# Fitting a minibinder to hypoxanthine phosphoribosyltransferase

How does a small helical protein grip a surface that is partly oily and partly charged? This site on hypoxanthine phosphoribosyltransferase, a purine salvage enzyme, sets aromatic rings among acidic and basic side chains. A binder has to cover nonpolar surface while finding partners for the polar groups it takes away from water.

Target sequence: MKERVEVMISADAISKRLEEMAEQIYEDFGGEQVELVCVLKGAVMTLTELSKRLKMPVTMSFMDVSSYGNGTESSGKIKILRDLDEDISGKNVLLIEDIIDSGRTLSHLRDLLLKREPKSFKICTLLDKPDRRVADVPVDYVGFTIPDAFVVGYGLDYAQRYRNLNYVGILHFDEA

Starting binder, 69 residues: DPLVDYLAYKVSLEEFEEIIKGMSLEEAQNLFRRALISPQKNKEYTKEIKHKVYDMAELLKGEIDIKMQ

Folding the sequences together gives this model.
């Protein structure tokens, strides 16, 4: 089997969309300081590229979560592998994810972070697969809505490969 | 693909999650490739079965990540 990546969303399209979202985020937060919370590892490129376009003061915090353990993907239960270094209480928080599909994990993460009593809380995803949605979770900023395909690039991986592509592509397996 | 078909038609996603925990990394990667290819080759899949096969691929991706840790 030969791996092949078909470009779905170009680097230029992503750059333009991030500029649009950054303007919307600036207006919505009234230019106030925002704590960007990045979910490792997939959201790293979206976080860094979005932050370069945000005109208000930003701080960054990182967490690593997993649905591993006795929780299943269908339950959406999460295990925090690495929690945030700092308290988000009283801060304007923008949670950055690479993709929402079922919404189960993101819904549980949202509930967990809201219990820490931020001043405000919003969610940004680069990608959205609404055909896969089963949990009602409000996502305030969506980069692109995509079909039900397996995608890589811009932080998204397969077996740790393709994260560094500057575009989003569909992963194919071709036979010789 | 007879294995992908069997898993899609006869095995729940919850059962599938448990089954893949017992696979080797190589077996999981092989099944992942087969799950991505199967909907393209099997035109008799309904929309529902196609979605389930893609769900299976996403579960395999997650399990592959765990096994690589």
């Amino acid at each position: 089997m030969k791996e092949r990546v078909e470009v779905m969303i170009s680097a230029d399209a992503i750059s333009k969309r991030l500029e649009e979202m950054a303007e919307q985020i600036y207006e919505d937060f009234g230019g106030e300081q925002v704590e960007l919370v990045c979910v490792l590892k997939g959201a790293v490129m979206t976080l860094t590229e979005l932050s370069k376009r945000l005109k208000m003061p930003v701080t960054m915090s990182f967490m690593d979560v997993s649905s591993y353990g006795n929780g299943t993907e269908s339950s959406g239960k999460i295990k925090i592998l690495r929690d945030l270094d700092e308290d988000i209480s009283g801060k304007n928080v923008l949670l950055i994810e690479d993709i929402i599909d079922s919404g189960r994990t993101l819904s549980h993460l949202r509930d967990l972070l809201l219990k820490r009593e931020p001043k405000s809380f919003k969610i940004c995803t680069l990608l959205d697969k609404p055909d896969r949605r089963v949990a009602d979770v409000p996502v305030d900023y969506v980069g692109f809505t995509i079909p039900d395909a397996f995608v890589v690039g811009y932080g998204l991986d397969y077996a740790q490969r393709y994260r560094n592509l500057n575009y989003v592509g569909i992963l194919h397996f071709d036979e010789a | 693909d007879p294995l992908v078909d069997y898993l899609a038609y006869k095995v729940s996603l919850e059962e599938f999650e448990e089954i893949i925990k017992g696979m080797s990394l190589e077996e999981a990667q092989n099944l992942f490739r087969r799950a991505l290819i199967s909907p393209q080759k099997n035109k008799e899949y309904t929309k529902e079965i196609k979605h389930k096969v893609y769900d299976m691929a996403e579960l395999l991706k997650g399990e592959i990540d765990i096994k690589m840790q």

Every structure and outcome here is a computer's prediction, and none comes from the bench.

At the start, binder helix 3 lies against target M1, F150, Y158 and F173, while helix 4 runs past target K129, R132, D148 and D157. Edits are always in the binder. Each mutant is built on the running best, initially the starting design, and compared with it.

## Helix 3 and outlying positions

Problem: How does R33P look for binding?

Solution: Very poor; predicted binding deteriorates sharply. Binder R33 packs against target M1 and F173, and with proline there, no reliable bound arrangement emerges. Proline lacks both arginine's reach and the backbone NH that a helix uses for hydrogen bonding, so it may disturb helix 3 itself.

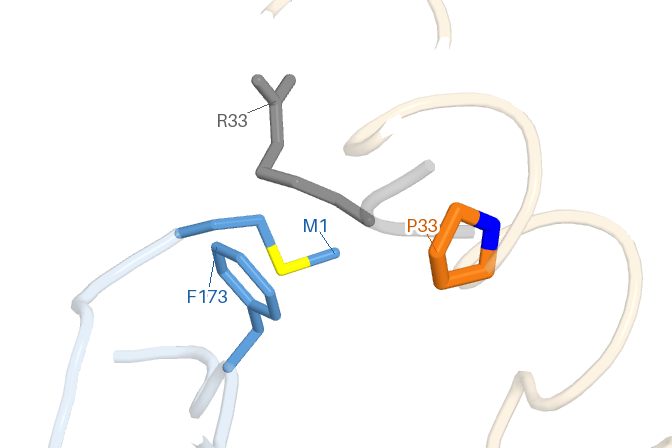
R33P overlaid on the earlier pose, with the old side chain gray, the new one orange, and target M1 and F173 blue. Here and below, any dashes link polar atoms that lie close in one sampled model; only those that persist from model to model count as bonds in the text.

Problem: The L7F+E44D mutant and the running best bind about equally. True or false?

Solution: False; the mutant is predicted to bind better. Neither position, in helix 1 and a loop respectively, steadily touches the target before or after. Elsewhere, binder F32 and L36 gain packing on target L171. Binder H51 loses a backbone hydrogen bond to target R132, and binder E58 no longer sits near the like charge of target D101. A subtle reseating may explain the gain, though we cannot credit either edit alone. Both are carried forward.

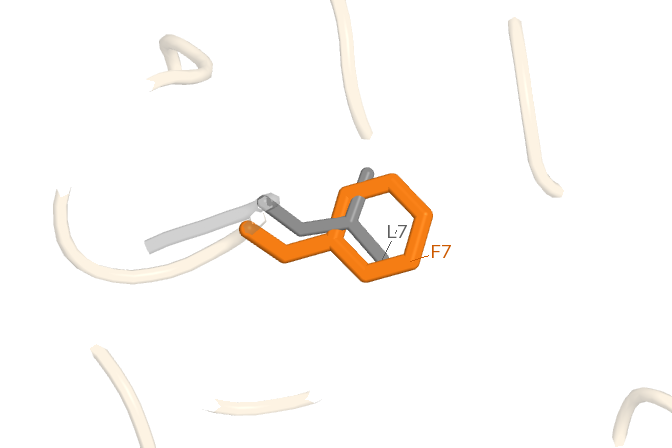
L7F, with no target residue close enough to be drawn.

Problem: If R33Y+E58I were the only difference from the running best, would binding remain the same?

Solution: No, it is predicted to fall steeply, and the model cannot place the binder with confidence. Besides replacing binder R33, this removes the helix 4 glutamate that forms a salt bridge with target K129 and packs on F150. Isoleucine offers that lysine no polar partner, but this mutant alone cannot apportion the blame.

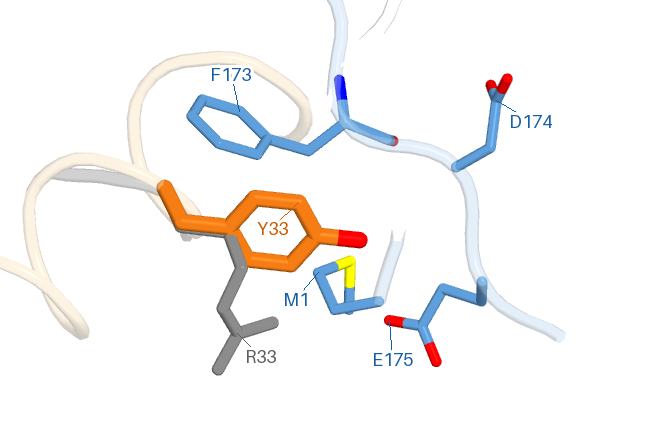
R33Y overlaid on the earlier pose, near target M1, F173, D174 and E175.

## The charged rim and its neighbours

Problem: If we swap in K61R, does the binder hold on any differently?

Solution: Yes, its predicted hold is far weaker. Binder K61, in helix 4, packs on target F150 and D157 and forms a salt bridge with the latter. Arginine keeps the F150 contact but hydrogen-bonds to the D157 backbone instead. New contacts from binder H51 and L59 to target D131 and E73, respectively, do not compensate. The charge is unchanged, so the broader guanidinium probably fits this spot less well.

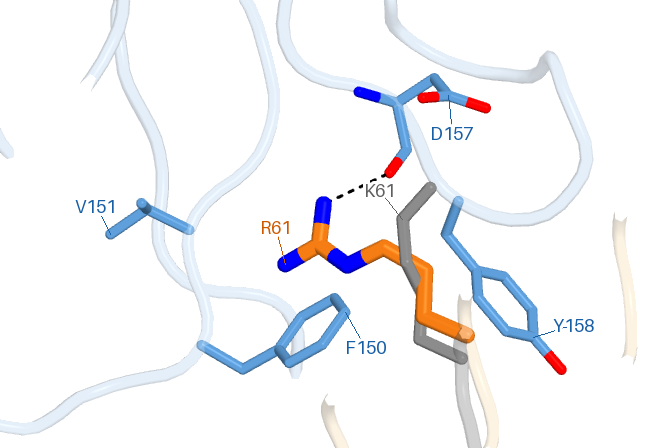
K61R beside target F150, V151, D157 and Y158.

Problem: E14K+D55S: good idea or bad idea for binding?

Solution: Bad idea; computed binding drops sharply, leaving no dependable pose. Binder E14, in helix 2, has no steady target contact, whereas D55, in helix 4, pairs with target R132. Neutral serine cannot replace that salt bridge. This is the natural suspect, although the charge reversal at 14 could also matter.

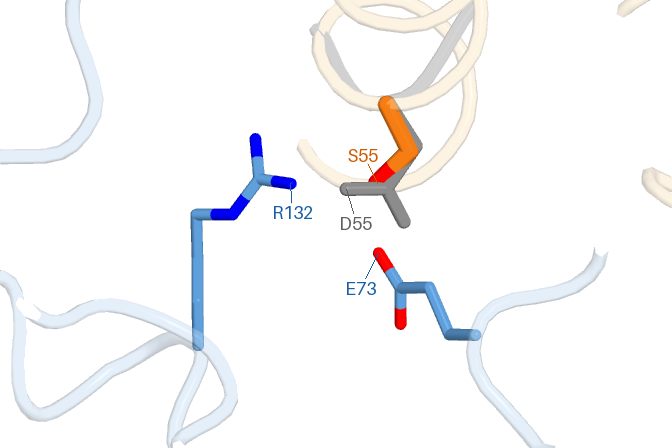
D55S overlaid on the earlier pose, near target E73 and R132.

Problem: How does E18S+I37H look for binding?

Solution: Unremarkable, with predicted binding about unchanged. Binder position 18, in helix 2, stays out of steady contact. In helix 3, I37 packs on target M1 and F173. Histidine keeps M1, reaches target D174 and E175, and trades packing on F173 for a hydrogen bond to its backbone. The exchange appears roughly even, and neither edit is kept.

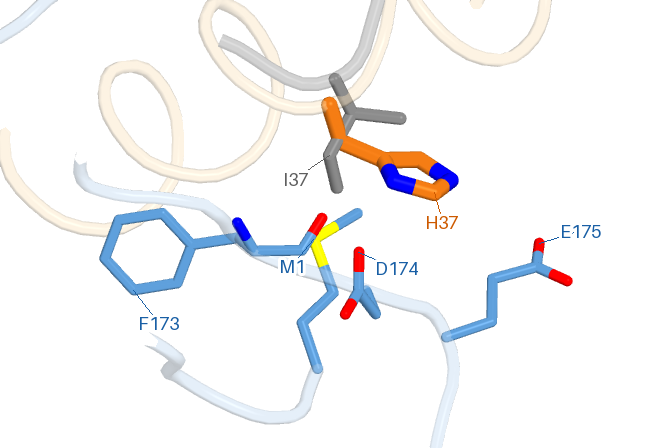
I37H among target M1, F173, D174 and E175.

Problem: The H51E mutant and the running best bind about equally. True or false?

Solution: False; the mutant is predicted to bind far worse. Binder H51, in helix 4, only grazes target D131 and D148. Glutamate forms a salt bridge with target R104 and packs on V134, but the whole binder shifts. Binder F32 and L36 lose target L171, I37 loses target F173, and E58 again nears target D101. The new salt bridge seems to come at the expense of helix 3 packing.

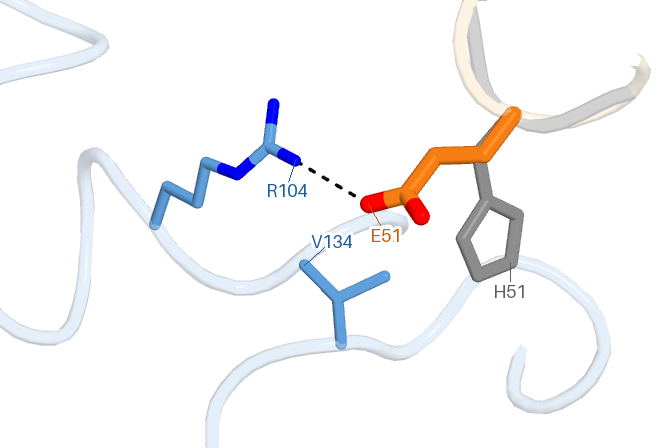
H51E near target R104 and V134, with the old binder laid onto the new pose.

## The aromatic patch

Problem: If R33Y were the only difference from the running best, would binding remain the same?

Solution: No, it is expected to decrease. Tyrosine packs on target M1 and F173 as arginine does, yet the binder moves. Helix 4 picks up target R104, R132 and V134, while binder F32 and L36 lose target L171, and I37 loses target M1. Perhaps a rigid ring cannot settle as the flexible arginine does. The loss is smaller than with R33Y+E58I, suggesting that E58I adds harm in that pair.

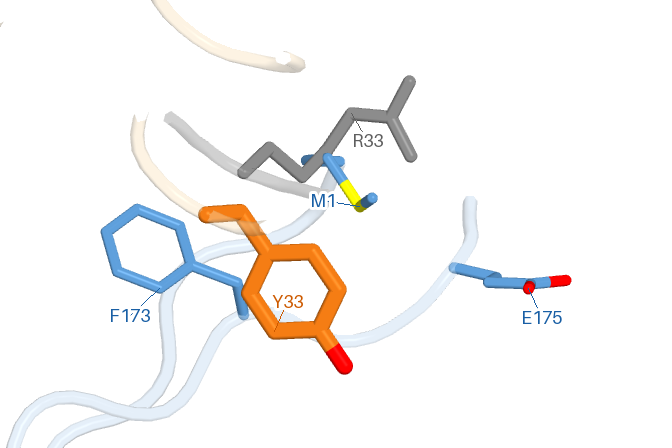
R33Y beside target M1, F173 and E175.

Problem: If we swap in F32V, does the binder hold on any differently?

Solution: Yes, it loses much of its predicted hold, and its placement becomes uncertain. From helix 3, binder F32 packs against target F150, Y158, L171 and F173. Valine is also nonpolar, but probably too short to span this patch.

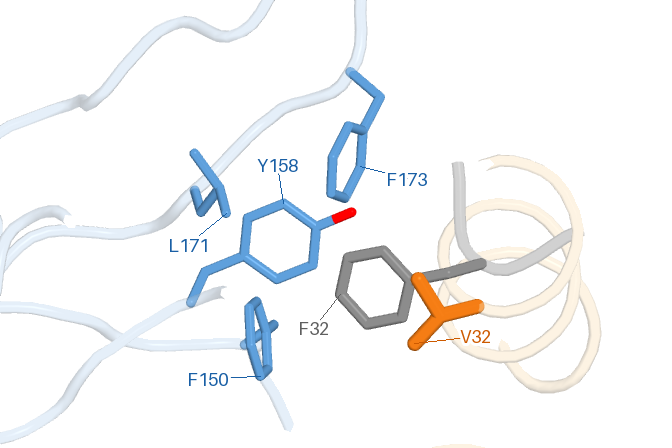
F32V facing target F150, Y158, L171 and F173.

Problem: F32Q: good idea or bad idea for binding?

Solution: Bad idea; predicted affinity plunges, again without a trustworthy pose. Glutamine reaches farther than valine, but offers a polar amide to the target's rings and leucine. Together, the two mutants suggest that binder position 32 needs both size and nonpolar character.

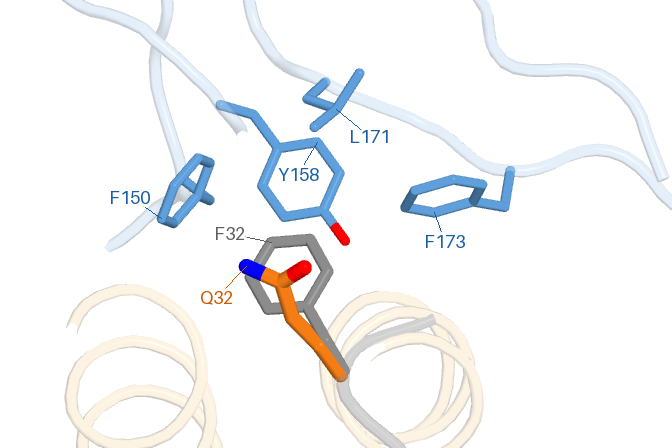
F32Q overlaid on the earlier pose, facing target F150, Y158, L171 and F173.

Problem: How does F32H+R33F look for binding?

Solution: Very poor; modelled binding collapses, and no convincing complex forms. Histidine keeps a ring at binder position 32, though a smaller, more polar one. Phenylalanine puts a rigid ring where R33 meets target M1 and F173. Either edit could be responsible.

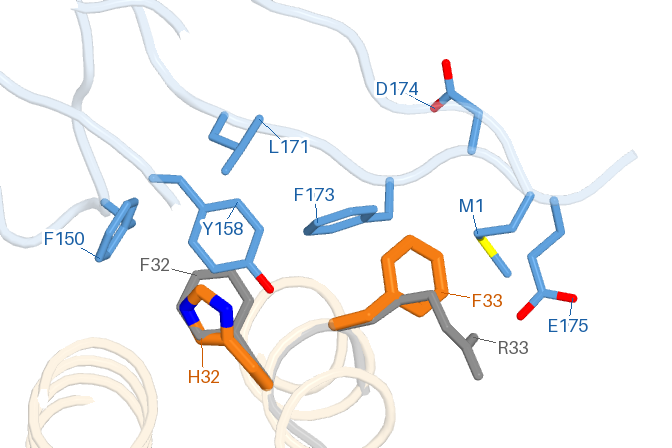
F32H+R33F overlaid on the earlier pose, near target M1, F150, Y158, L171 and F173.

## Along helices 3 and 4

Problem: The K47Q+D65E mutant and the running best bind about equally. True or false?

Solution: False; the mutant's predicted binding is far worse. Both edits lie in helix 4. Position 47 has no steady target contact with either side chain, and position 65 keeps a negative charge near target D157. Binder L36 does lose target L171, but the contacts do not explain so large a drop.

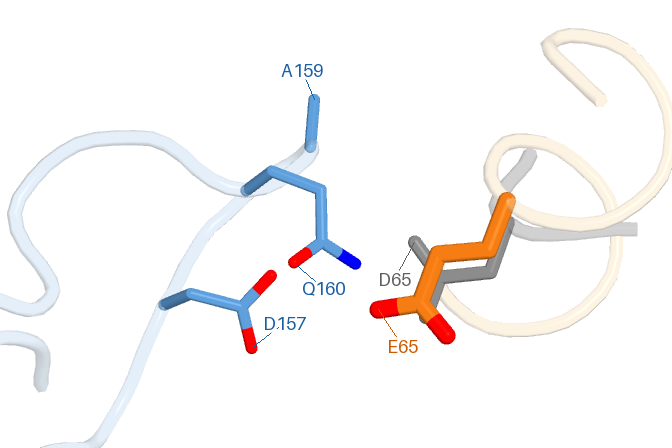
D65E near target D157, A159 and Q160.

Problem: If H51F were the only difference from the running best, would binding remain the same?

Solution: No, it is predicted to decrease greatly, with no well-defined pose. Binder H51 touches target D131 and D148 only lightly, which hardly explains such sensitivity. Since both glutamate and phenylalanine fare badly, this acidic neighbourhood may prefer a polar side chain without negative charge.

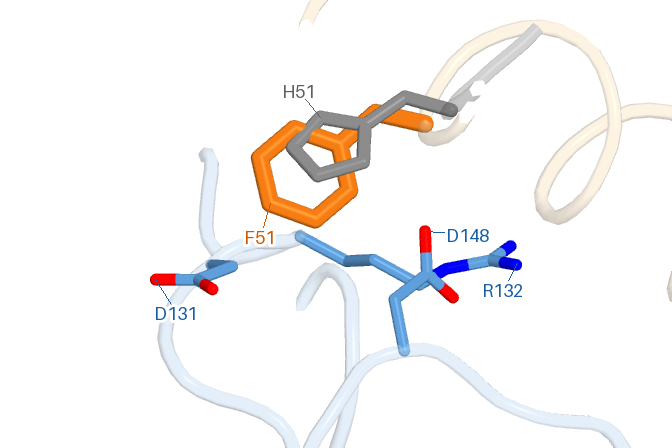
H51F overlaid on the earlier pose, near target D131, R132 and D148.

Problem: If we swap in L36E, does the binder hold on any differently?

Solution: Yes, its computed hold weakens drastically, and the model finds no secure placement. Binder L36 sits a helical turn from F32 and packs on target F150, L171 and F173. Glutamate would bring a charge into this oily patch, probably shedding water without gaining a partner.

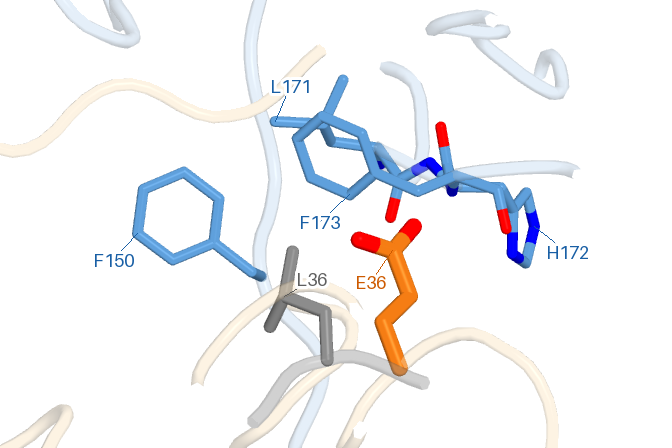
L36E overlaid on the earlier pose, beside target F150, L171, H172 and F173.

Problem: E58Y: good idea or bad idea for binding?

Solution: Good idea; predicted affinity rises. Binder position 58 gives up its salt bridge with target K129, but tyrosine still packs on target F150 and hydrogen-bonds to the backbone of A149 and V151. A ring tipped with a hydroxyl seems well suited to an aromatic neighbour flanked by available backbone. The isoleucine tried earlier has no such polar tip. E58Y joins L7F+E44D in the running best.

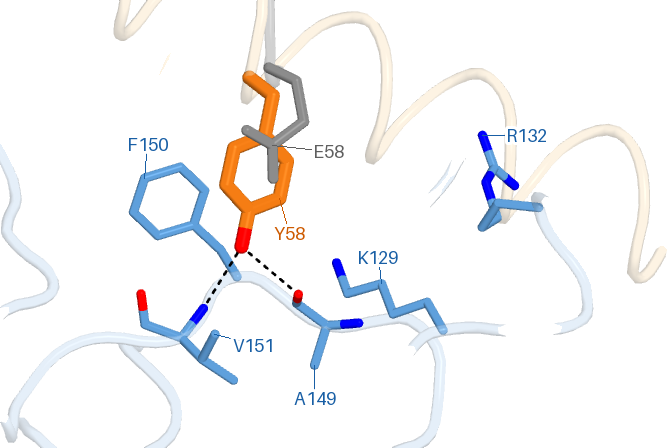
E58Y among target K129, R132, A149, F150 and V151.

Problem: How does R33A+M68Q look for binding?

Solution: Very poor; expected binding falls a long way, and the pose is unresolved. Alanine removes most of the binder side chain that lies on target M1 and F173. Glutamine makes binder position 68, which packs on target A159, more polar. Both could cost packing, and we cannot separate their effects.

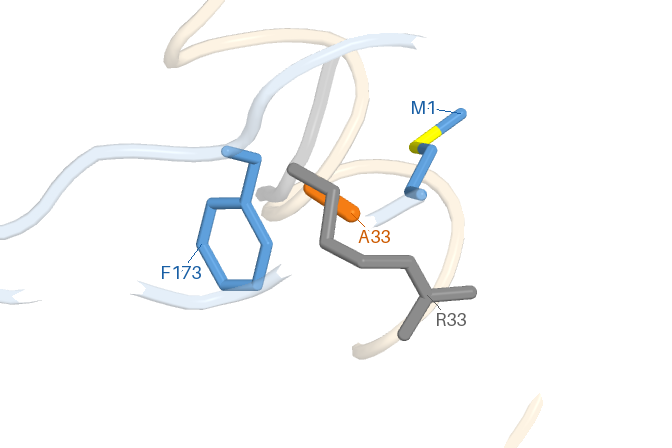
R33A overlaid on the earlier pose, near target M1 and F173.

## The far end of helix 4

Problem: The G62A mutant and the running best bind about equally. True or false?

Solution: True, about equally in the prediction. Neither side chain at binder position 62 makes steady contact with the target. Alanine generally favors a helix more than glycine does, but no benefit shows here, and the edit is not kept.

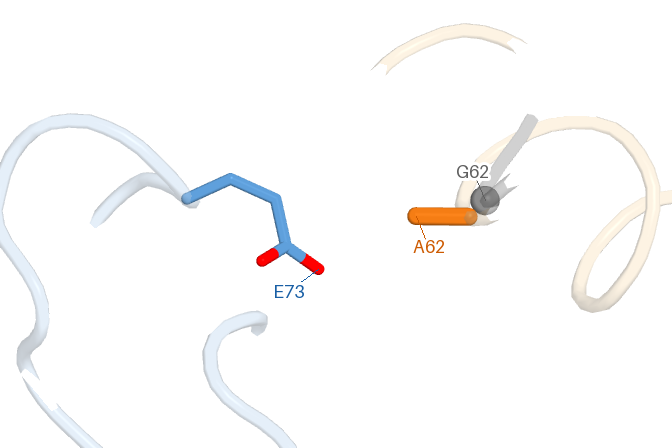
G62A with target E73.

Problem: If D65S were the only difference from the running best, would binding remain the same?

Solution: Yes, it is predicted to stay about the same. Serine removes the negative charge near target D157 and just brushes D157 and Q160, while binder K61 gains a hydrogen bond to the D157 backbone. Perhaps the original repulsion costs little. The running best stands.

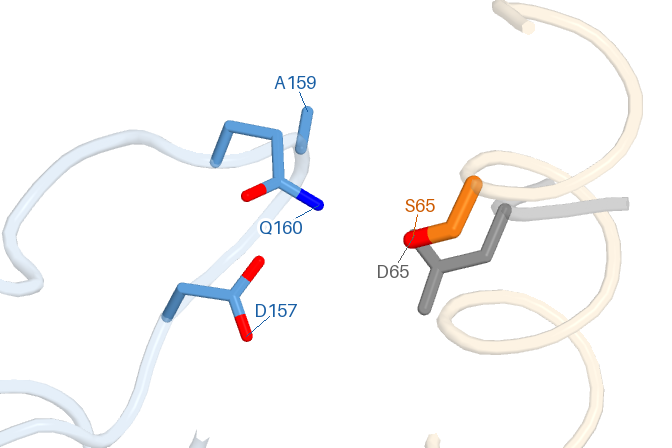
D65S near target D157, A159 and Q160.

## What this target asks of a binder

The best design overall carries L7F+E44D+E58Y. It has a confidently modelled interface and is predicted to bind far better than the start.

Final sequence: DPLVDYFAYKVSLEEFEEIIKGMSLEEAQNLFRRALISPQKNKDYTKEIKHKVYDMAYLLKGEIDIKMQ

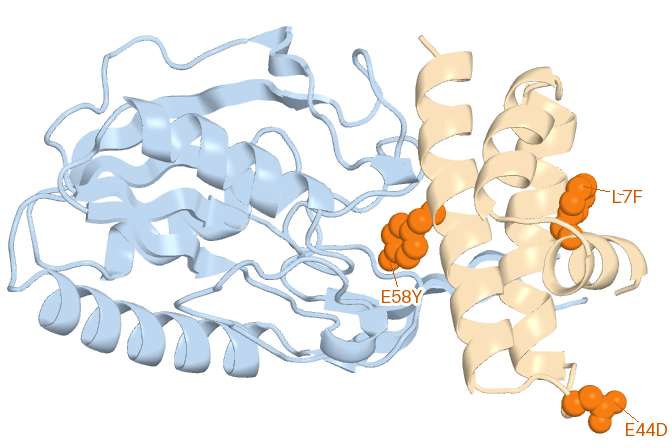
The final complex, with the target pale blue, the binder pale orange, and side chains that differ from the start as orange spheres.

The predictions favor a nonpolar core on helix 3: a large aromatic at binder position 32 and leucine at 36, covering target F150, L171 and F173, with F32 also reaching target Y158. Beside them, they favor the long, flexible arginine at 33, while position 37 can accept histidine, at least alongside E18S.

On helix 4, they favor tyrosine at 58, for packing plus hydrogen bonds to the target backbone, lysine at 61 against target D157, and histidine at 51. Aspartate at 55, paired with target R132, looks worth keeping, though it was never changed alone. Binder positions 62 and 65 tolerate alanine and serine, respectively.

They argue against shrinking F32, putting polar or charged groups in the core, placing proline or tyrosine at 33, and treating arginine as interchangeable with lysine at 61. A new contact is also unlikely to help if it comes with a shift that loosens helix 3 from the target's aromatic patch.